Interviewer: The target is a putative protein from Hexamita inflata.

Target sequence: MNSSPFDLLQETITDNARLKILLRSNQQIEGELKSYDRHFNLMLVNAIVNGEQKKNYFLRGDNVIFIQKINM

Starting nanobody sequence: QVQLVESGGGLVQAGGSLRLSCAASGSNSTNSWMGWYRQAPGKQRELVATISYYRNTIYADSVKGRFTISRDNAKNTVYLQMNSLKPEDTAVYYCRHIIGLGYVLEFYWGQGTQVTVSS

Modelled complex:
């Protein structure tokens, strides 16, 4: 049985779910996942960043320490 | 929590070989990926190779045929065998470990080990 960290990201896209993401700056970000790449760079839509809504928000994979799929 | 310790870097002449190791403590998940990235001065960190728990591998085009990634699941250790080294392989090499648990992914980096290839 093969597992991949990309399986969670792809499932998130398939389910139109949101992610909660912790960055190494201790900043938390929430948003819908639009796309990702093999470096875990993430393009989010309808994101919440420091209490502000952003239509599109790009995250570098280098800064990510934690991703949680939110069950909605 | 999970800590990564790299070893095996150093100075080597072009055409030579090095073997990097990265031991991860505190992880036993089968939903895990280990890999190596590198960063040369003035450049962004780039993927070198990754390996899944079940040994599925991905290589950057620039290292295919010269580098081999492998893992020992009992020791929770990933290796990078680097052959036919070129000066352009000079970089700090970082181990990365990604662990999935339920609906969560956790991301860990090692401290890095210097590889210097002289001409």
């Amino acid at each position: 049985m093969n597992s991949s960290p990309f399986d969670l990201l792809q499932e998130t896209i398939t389910d139109n779910a949101r992610l909660k993401i912790l960055l190494r700056s201790n900043q938390q970000i929430e948003g819908e996942l639009k796309s990702y790449d093999r470096h875990f760079n993430l393009m989010l839509v309808n994101a919440i960043v420091n209490g502000e809504q952003k239509k599109n928000y790009f995250l570098r994979g280098d800064n990510v320490i934690f991703i949680q799929k939110i069950n909605m | 929590q999970v800590q990564l310790v790299e070893s095996g870097g150093g100075l080597v002449q072009a055409g030579g070989s090095l073997r990097l190791s990265c031991a991860a403590s505190g992880s036993n998940s089968t939903n895990s990926w280990m890999g190596w990235y590198r960063q040369a001065p003035g450049k962004q960190r780039e993927l070198v190779a990754t390996i899944s728990y079940y040994r599925n591998t991905i290589y950057a085009d620039s290292v295919k045929g010269r580098f081999t990634i492998s893992r020992d699941n009992a020791k929770n250790t990933v290796y990078l065998q680097m052959n036919s080294l070129k000066p352009e392989d000079t970089a700090v090499y970082y181990c990365r470990h990604i662990i999935g648990l339920g609906y969560v992914l956790e991301f860990y980096w090692g401290q890095g080990t210097q590889v210097t290839v002289s001409s």

The structures and the direction of every binding change are computed predictions, unconfirmed by measurement.

With each chain numbered sequentially, what does T30Q in the binder's CDR1 do?

Designer: Predicted affinity is essentially unchanged, so the starting design remains the current lead. T30 has no lasting target contact, and glutamine only grazes target S3. Elsewhere, binder L47 meets target H39 and binder I58 meets target R38, without evident benefit.

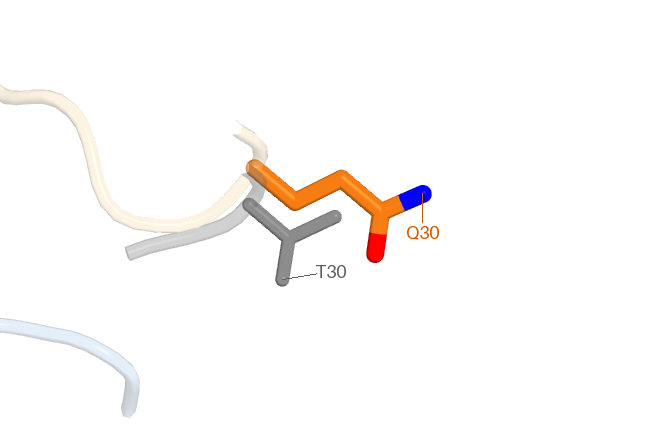
T30Q, with the old side chain gray and the new one orange; target residues, blue in close-ups, are too distant to appear here. Each close-up shows one of several predicted models, with close polar atoms joined by dashes; only those that persist from model to model count as bonds in the text.

Interviewer: What about L105I in CDR3?

Designer: It comes out ahead in the prediction and becomes the current lead. Leucine rests against target P5 and L8 and shares a backbone hydrogen bond with I67. Isoleucine keeps all this and adds packing with target L9 and I67, suggesting that its branching suits this hydrophobic patch better. Binder N31 also gains a hydrogen bond to target S4 and packing with S4 and P5, while binder L47 leaves target R38.

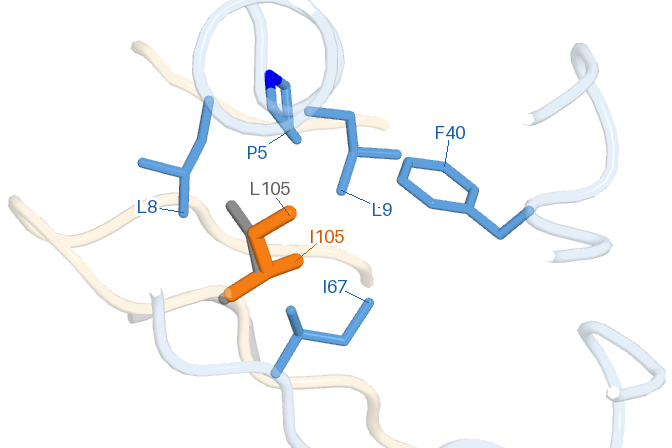
L105I beside target P5, L8, L9, F40 and I67.

Interviewer: How does R96W+I98W, also in CDR3, fare?

Designer: It brings a large predicted loss. In the current lead, R96 hydrogen-bonds to the target backbone at G61 and V64, and I98 lies against target P5 and F40. The candidate cannot be placed reliably, so its contacts are unknown, though two tryptophans may be too bulky.

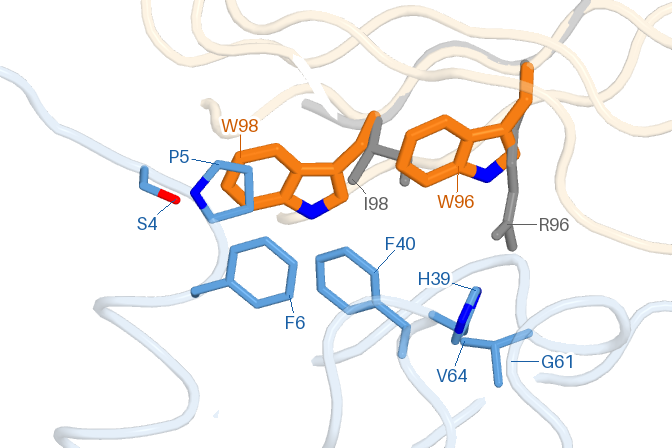
R96W+I98W laid onto the earlier design's pose, near target P5, F40, G61 and V64.

Interviewer: And I58V+Y103F, in CDR2 and CDR3?

Designer: Predicted affinity falls sharply. The shorter valine nearly loses isoleucine's contact with target R38, while phenylalanine keeps the backbone bond to target K69 and packs against it. Binder N31, Y54 and I105 lose packing with target P5, N2 and I67, respectively. That suggests wider loosening, which I cannot assign to either replacement.

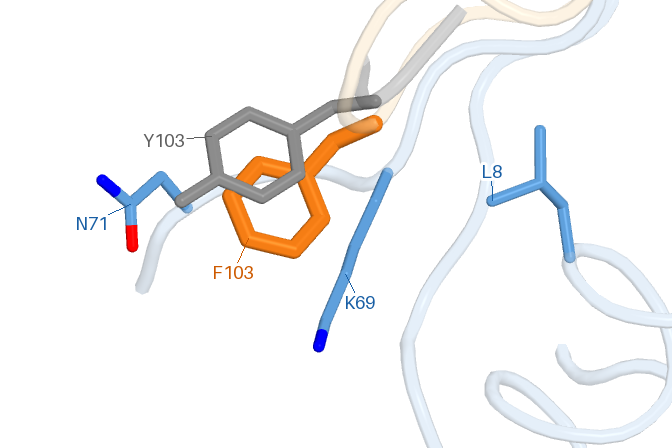
Y103F near target L8, K69 and N71.

Interviewer: What happens with R96T+I105V?

Designer: This candidate comes out far behind in the prediction, with no dependable binding geometry. Threonine is probably too short for arginine's bonds to target G61 and V64, and valine offers less surface to the target patch around L9 and I67.

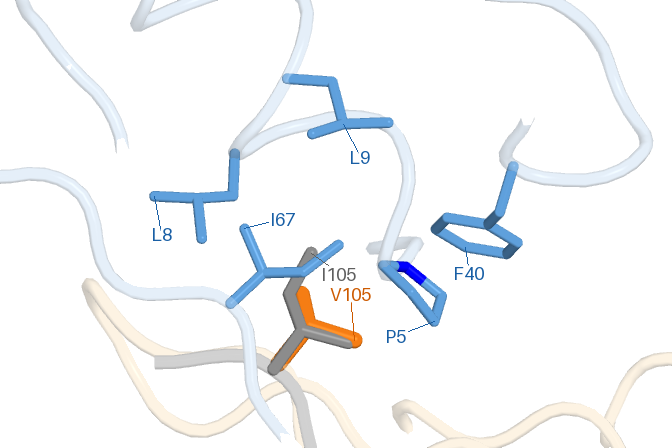
I105V with target P5, L8, L9, F40 and I67.

Interviewer: What about S32L+E106G, in CDR1 and CDR3?

Designer: It is computed to be strongly unfavorable, and its placement is uncertain. S32 only brushes target P5, as E106 does target I65 and F66, so the contacts don't explain this. Leucine might crowd CDR1, or glycine might make CDR3 too flexible.

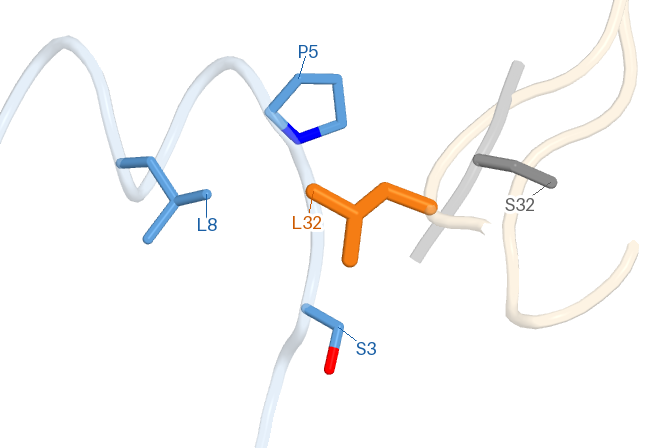
S32L near target S3, P5 and L8.

Interviewer: How does T30Y+I98F compare?

Designer: It is expected to hurt considerably. Position 30 trades a faint contact with target S3 for one with N2. Phenylalanine keeps I98's contact with target F40 but loses P5, as does binder N31. Binder E106 gains packing with target F66, apparently too little to compensate.

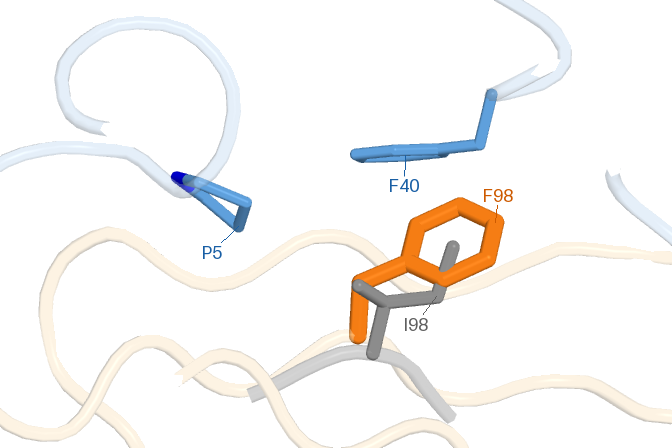
I98F beside target P5 and F40.

Interviewer: And N31K+Y54L, in CDR1 and CDR2?

Designer: Predicted affinity falls. N31 lies along target S3, S4 and P5 and hydrogen-bonds to the S4 backbone; lysine contacts only N2 and S3, without that bond. Leucine loses Y54's contact with target N2. Although binder E106 meets target F66, the hold on the target's N-terminus looks poorer.

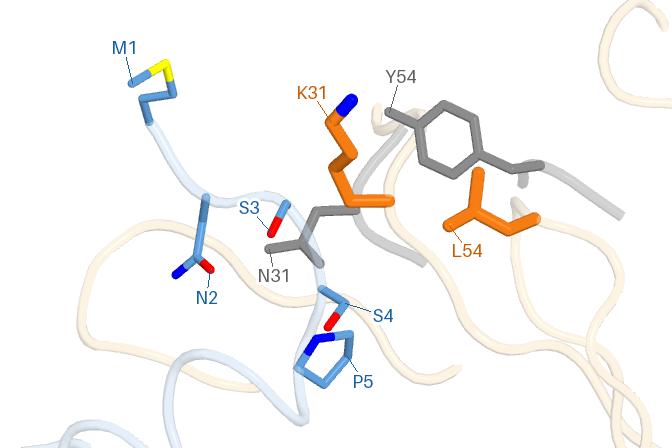
N31K+Y54L along target residues M1 to P5.

Interviewer: What does N31S+Y54V do at those positions?

Designer: It gives a predicted loss. Serine hydrogen-bonds to the target backbone at S3 and S4 but lacks asparagine's packing, and valine has no stable contact in place of tyrosine's with target N2. Hydrogen bonding alone may be insufficient here.

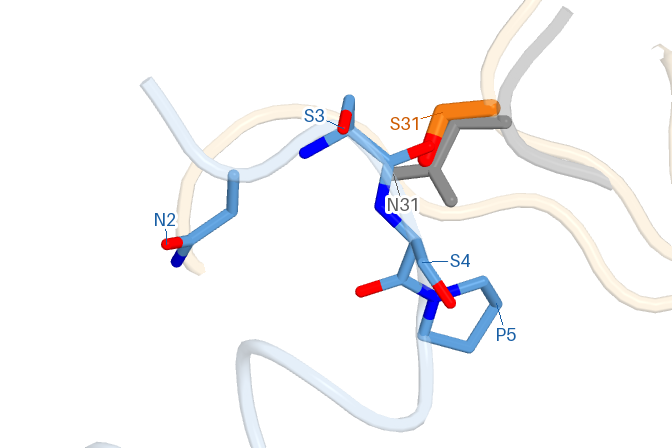
N31S with target N2, S3, S4 and P5.

Interviewer: And N31L by itself?

Designer: Predicted affinity falls steeply. Leucine's side chain cannot hydrogen-bond to target S4 and merely skims S3. Binder R96 also loses its bond to target V64, and binder I105 its packing with target I67, though binder W33 gains target F40. This single replacement suggests that asparagine's compact amide helps seat the wider interface.

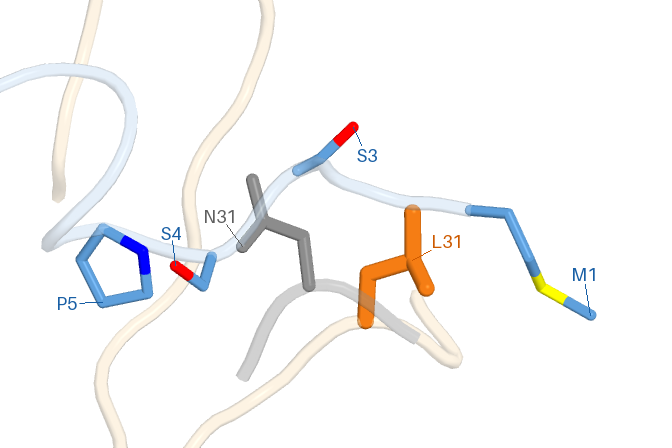
N31L near target M1, S3, S4 and P5.

Interviewer: How does R96G+F107Y in CDR3 turn out?

Designer: It is computed to be highly unfavorable, with no trustworthy bound arrangement. Glycine removes the side chain that bonds to target G61 and V64. Tyrosine adds a hydroxyl where F107 sits among the target's hydrophobic F40, V64, I65 and I67. Either could be responsible.

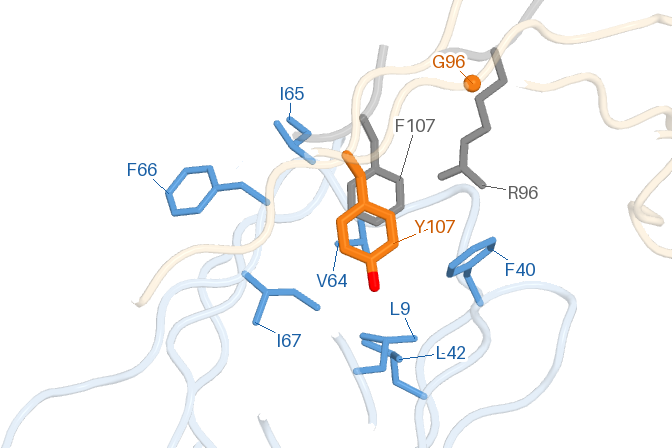
R96G+F107Y with target F40, V64, I65 and I67.

Interviewer: What about S32Y+F107M?

Designer: There is a large predicted loss. Methionine preserves phenylalanine's contacts, including the backbone bond to target I65, and binder E106 gains target F66. Tyrosine, however, loses serine's light touch on target P5, and binder N31 loses its hold on target S4 and P5. Bulk at position 32 may displace its neighbor.

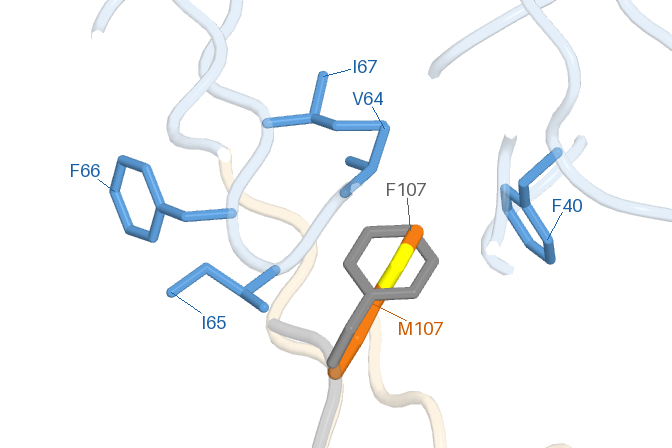
F107M among target F40, V64, I65, F66 and I67.

Interviewer: And S32N+W33I in CDR1?

Designer: Predicted affinity rises, and both replacements join L105I in the current lead. Asparagine, like serine, hardly reaches target P5. Isoleucine retains tryptophan's packing with target P5 and F6 and adds F40, although binder R96 loses its bond to target V64. A smaller hydrophobic side chain may fit better here, but neither replacement is tested alone.

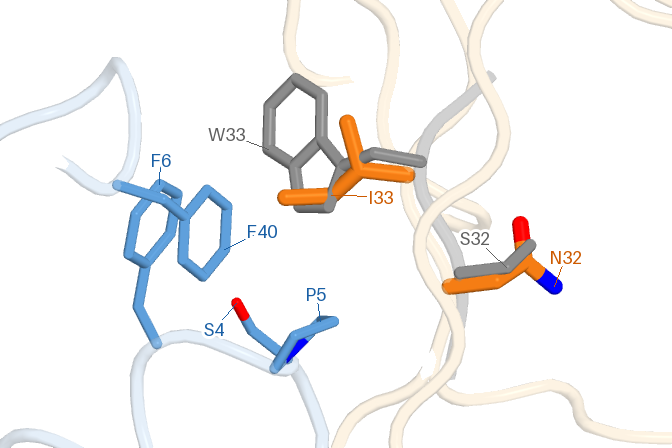
S32N+W33I beside target S4, P5, F6 and F40.

Interviewer: What comes of I58D+Y103D?

Designer: The pair is computed to be favorable and is carried into the current lead. D58 keeps the packing with target R38 and adds a salt bridge to it. D103 gives up tyrosine's packing with target K69, keeps their backbone bond and hydrogen-bonds to target N71. Binder framework residue Q44 also bonds to target R60. Together, these polar gains seem to outweigh placing D103 near the target's negatively charged E11.

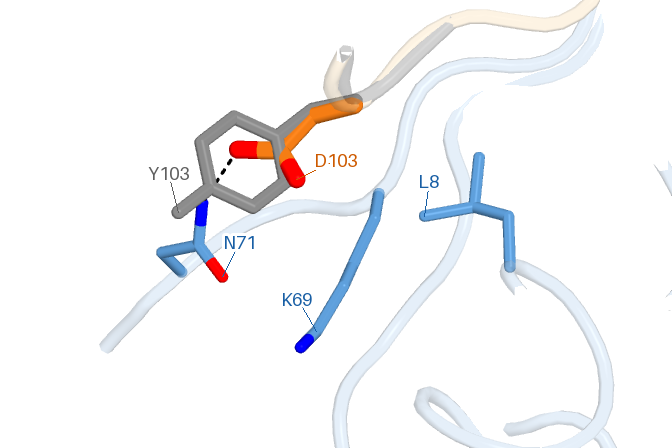
Y103D near target L8, K69 and N71.

Interviewer: What does N32D change?

Designer: It comes out about level in the prediction, so the current lead keeps N32. Both side chains only graze target P5, which may be why the added charge matters little.

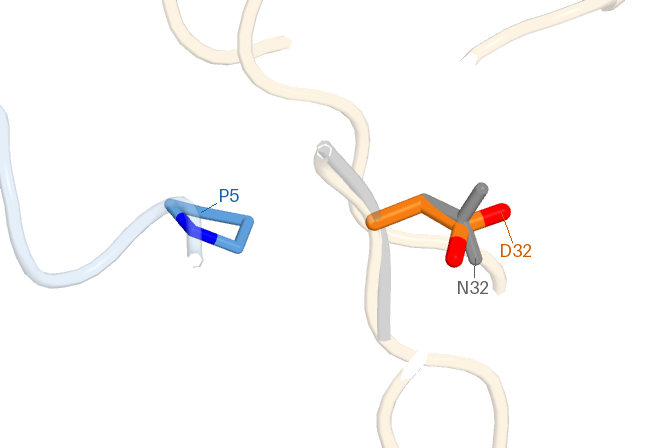
N32D beside target P5.

Interviewer: How about N31L+D103Q?

Designer: It is expected to hurt badly. Leucine lies against target N2, S3 and S4 but loses P5 and the S4 hydrogen bond. Glutamine avoids the repulsion from target E11 and packs against K69, yet loses the N71 bond. Binder Q44 and Y54 also let go of target R60 and N2, respectively. The result resembles N31L alone, though D103Q may contribute.

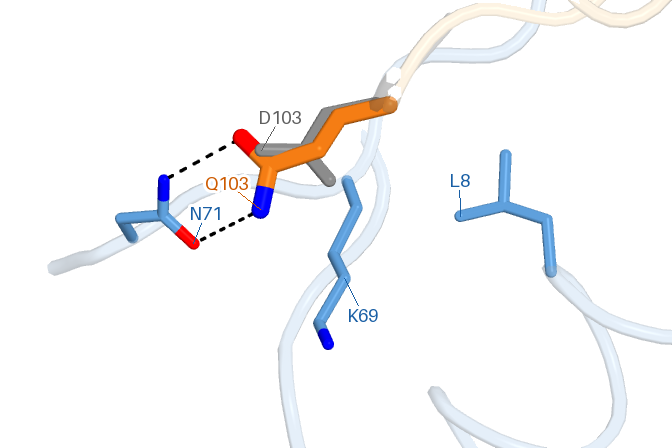
D103Q with target L8, K69 and N71.

Interviewer: And N31S+V104E, in CDR1 and CDR3?

Designer: This candidate comes out behind in the prediction. Glutamate keeps valine's packing with target F66 and Q68 and adds a hydrogen bond to Q68, while binder E106 also meets F66. Serine retains none of N31's contacts, which plausibly outweighs those additions.

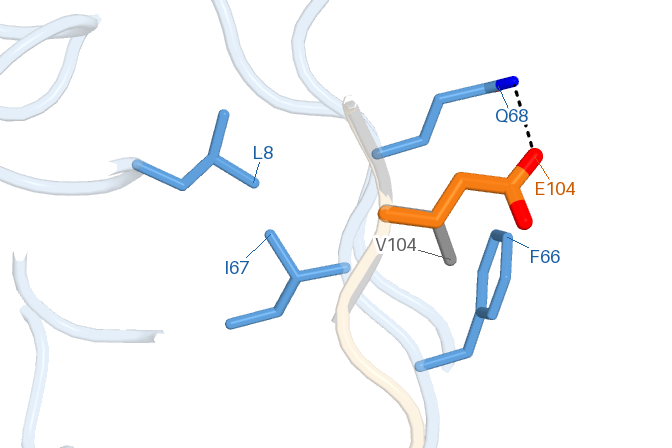
V104E near target L8, F66, I67 and Q68.

Interviewer: What happens with Y54N+F107Y?

Designer: The predicted loss is large. Y54 rests on target N2 and S3, whereas asparagine scarcely reaches N2. Y107 hydrogen-bonds to the target's F40 backbone and gains G61, but loses I67. Binder R96 gains a bond to target H39, and binder D103 moves clear of target E11. The lost packing may matter more than these polar improvements.

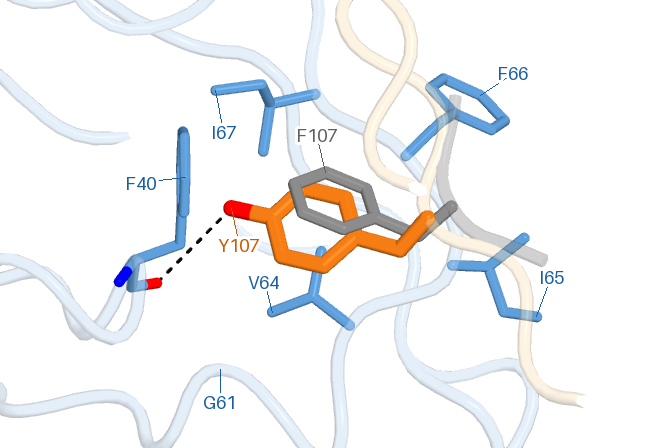
F107Y among target F40, G61, V64, I65 and I67.

Interviewer: And Y59I+F107M, in CDR2 and CDR3?

Designer: Predicted affinity holds about steady, and the current lead stays. Isoleucine loses only Y59's faint contact with target R38, methionine reproduces F107's contacts, and binder R96 regains its bond to target V64. Methionine thus appears tolerated, pointing to S32Y as the likelier problem in S32Y+F107M, though the backgrounds differ.

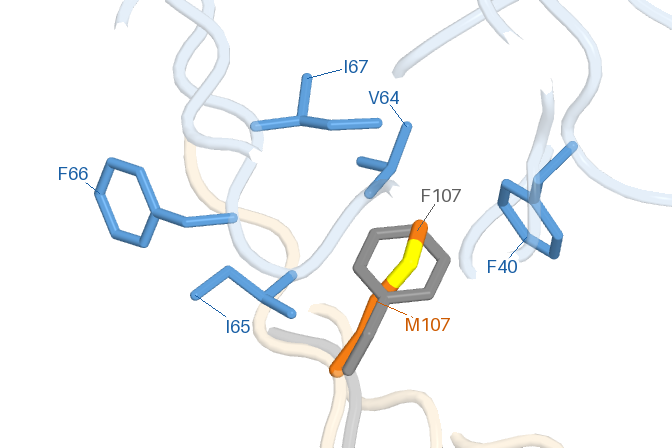
F107M beside target F40, V64, I65, F66 and I67.

Interviewer: Which design is best overall?

Designer: The one carrying S32N+W33I+I58D+Y103D+L105I. It comes out far ahead of the start in the prediction, with a confidently modelled interface.

Final sequence: QVQLVESGGGLVQAGGSLRLSCAASGSNSTNNIMGWYRQAPGKQRELVATISYYRNTDYADSVKGRFTISRDNAKNTVYLQMNSLKPEDTAVYYCRHIIGLGDVIEFYWGQGTQVTVSS

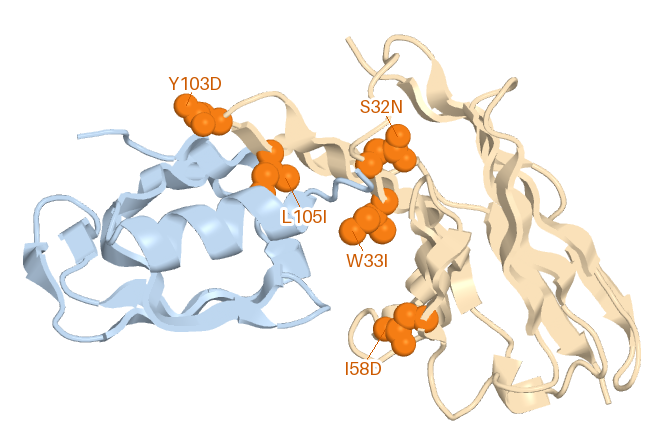
The final complex, with the target pale blue, the binder pale orange and side chains that differ from the start as orange spheres.

Interviewer: What does this target want from a binder?

Designer: The predictions favor a CDR3 whose backbone pairs with the target's strand, with binder positions 103, 105 and 107 bonding to target K69, I67 and I65. They favor isoleucine at binder 33, 98 and 105 against the hydrophobic surface around target P5, L8 and F40, with phenylalanine, or apparently methionine, at binder 107.

Around that core, they favor asparagine at binder 31, which both packs against and hydrogen-bonds to the target's N-terminal segment, with binder Y54 alongside. Aspartates at binder 58 and 103 are favored as a pair, facing target R38 and N71. Binder R96, reaching the target's G61 backbone, looks worth keeping: every candidate replacing it lacks a reliable placement, although each carries a second replacement.

The predictions argue against replacing binder N31 and, on the weaker evidence of paired replacements, against bulky residues at 32, aromatics at 98, smaller residues at 54 and tyrosine at 107. An extra hydrogen bond is not by itself a reason to expect tighter binding if established contacts are lost along the way.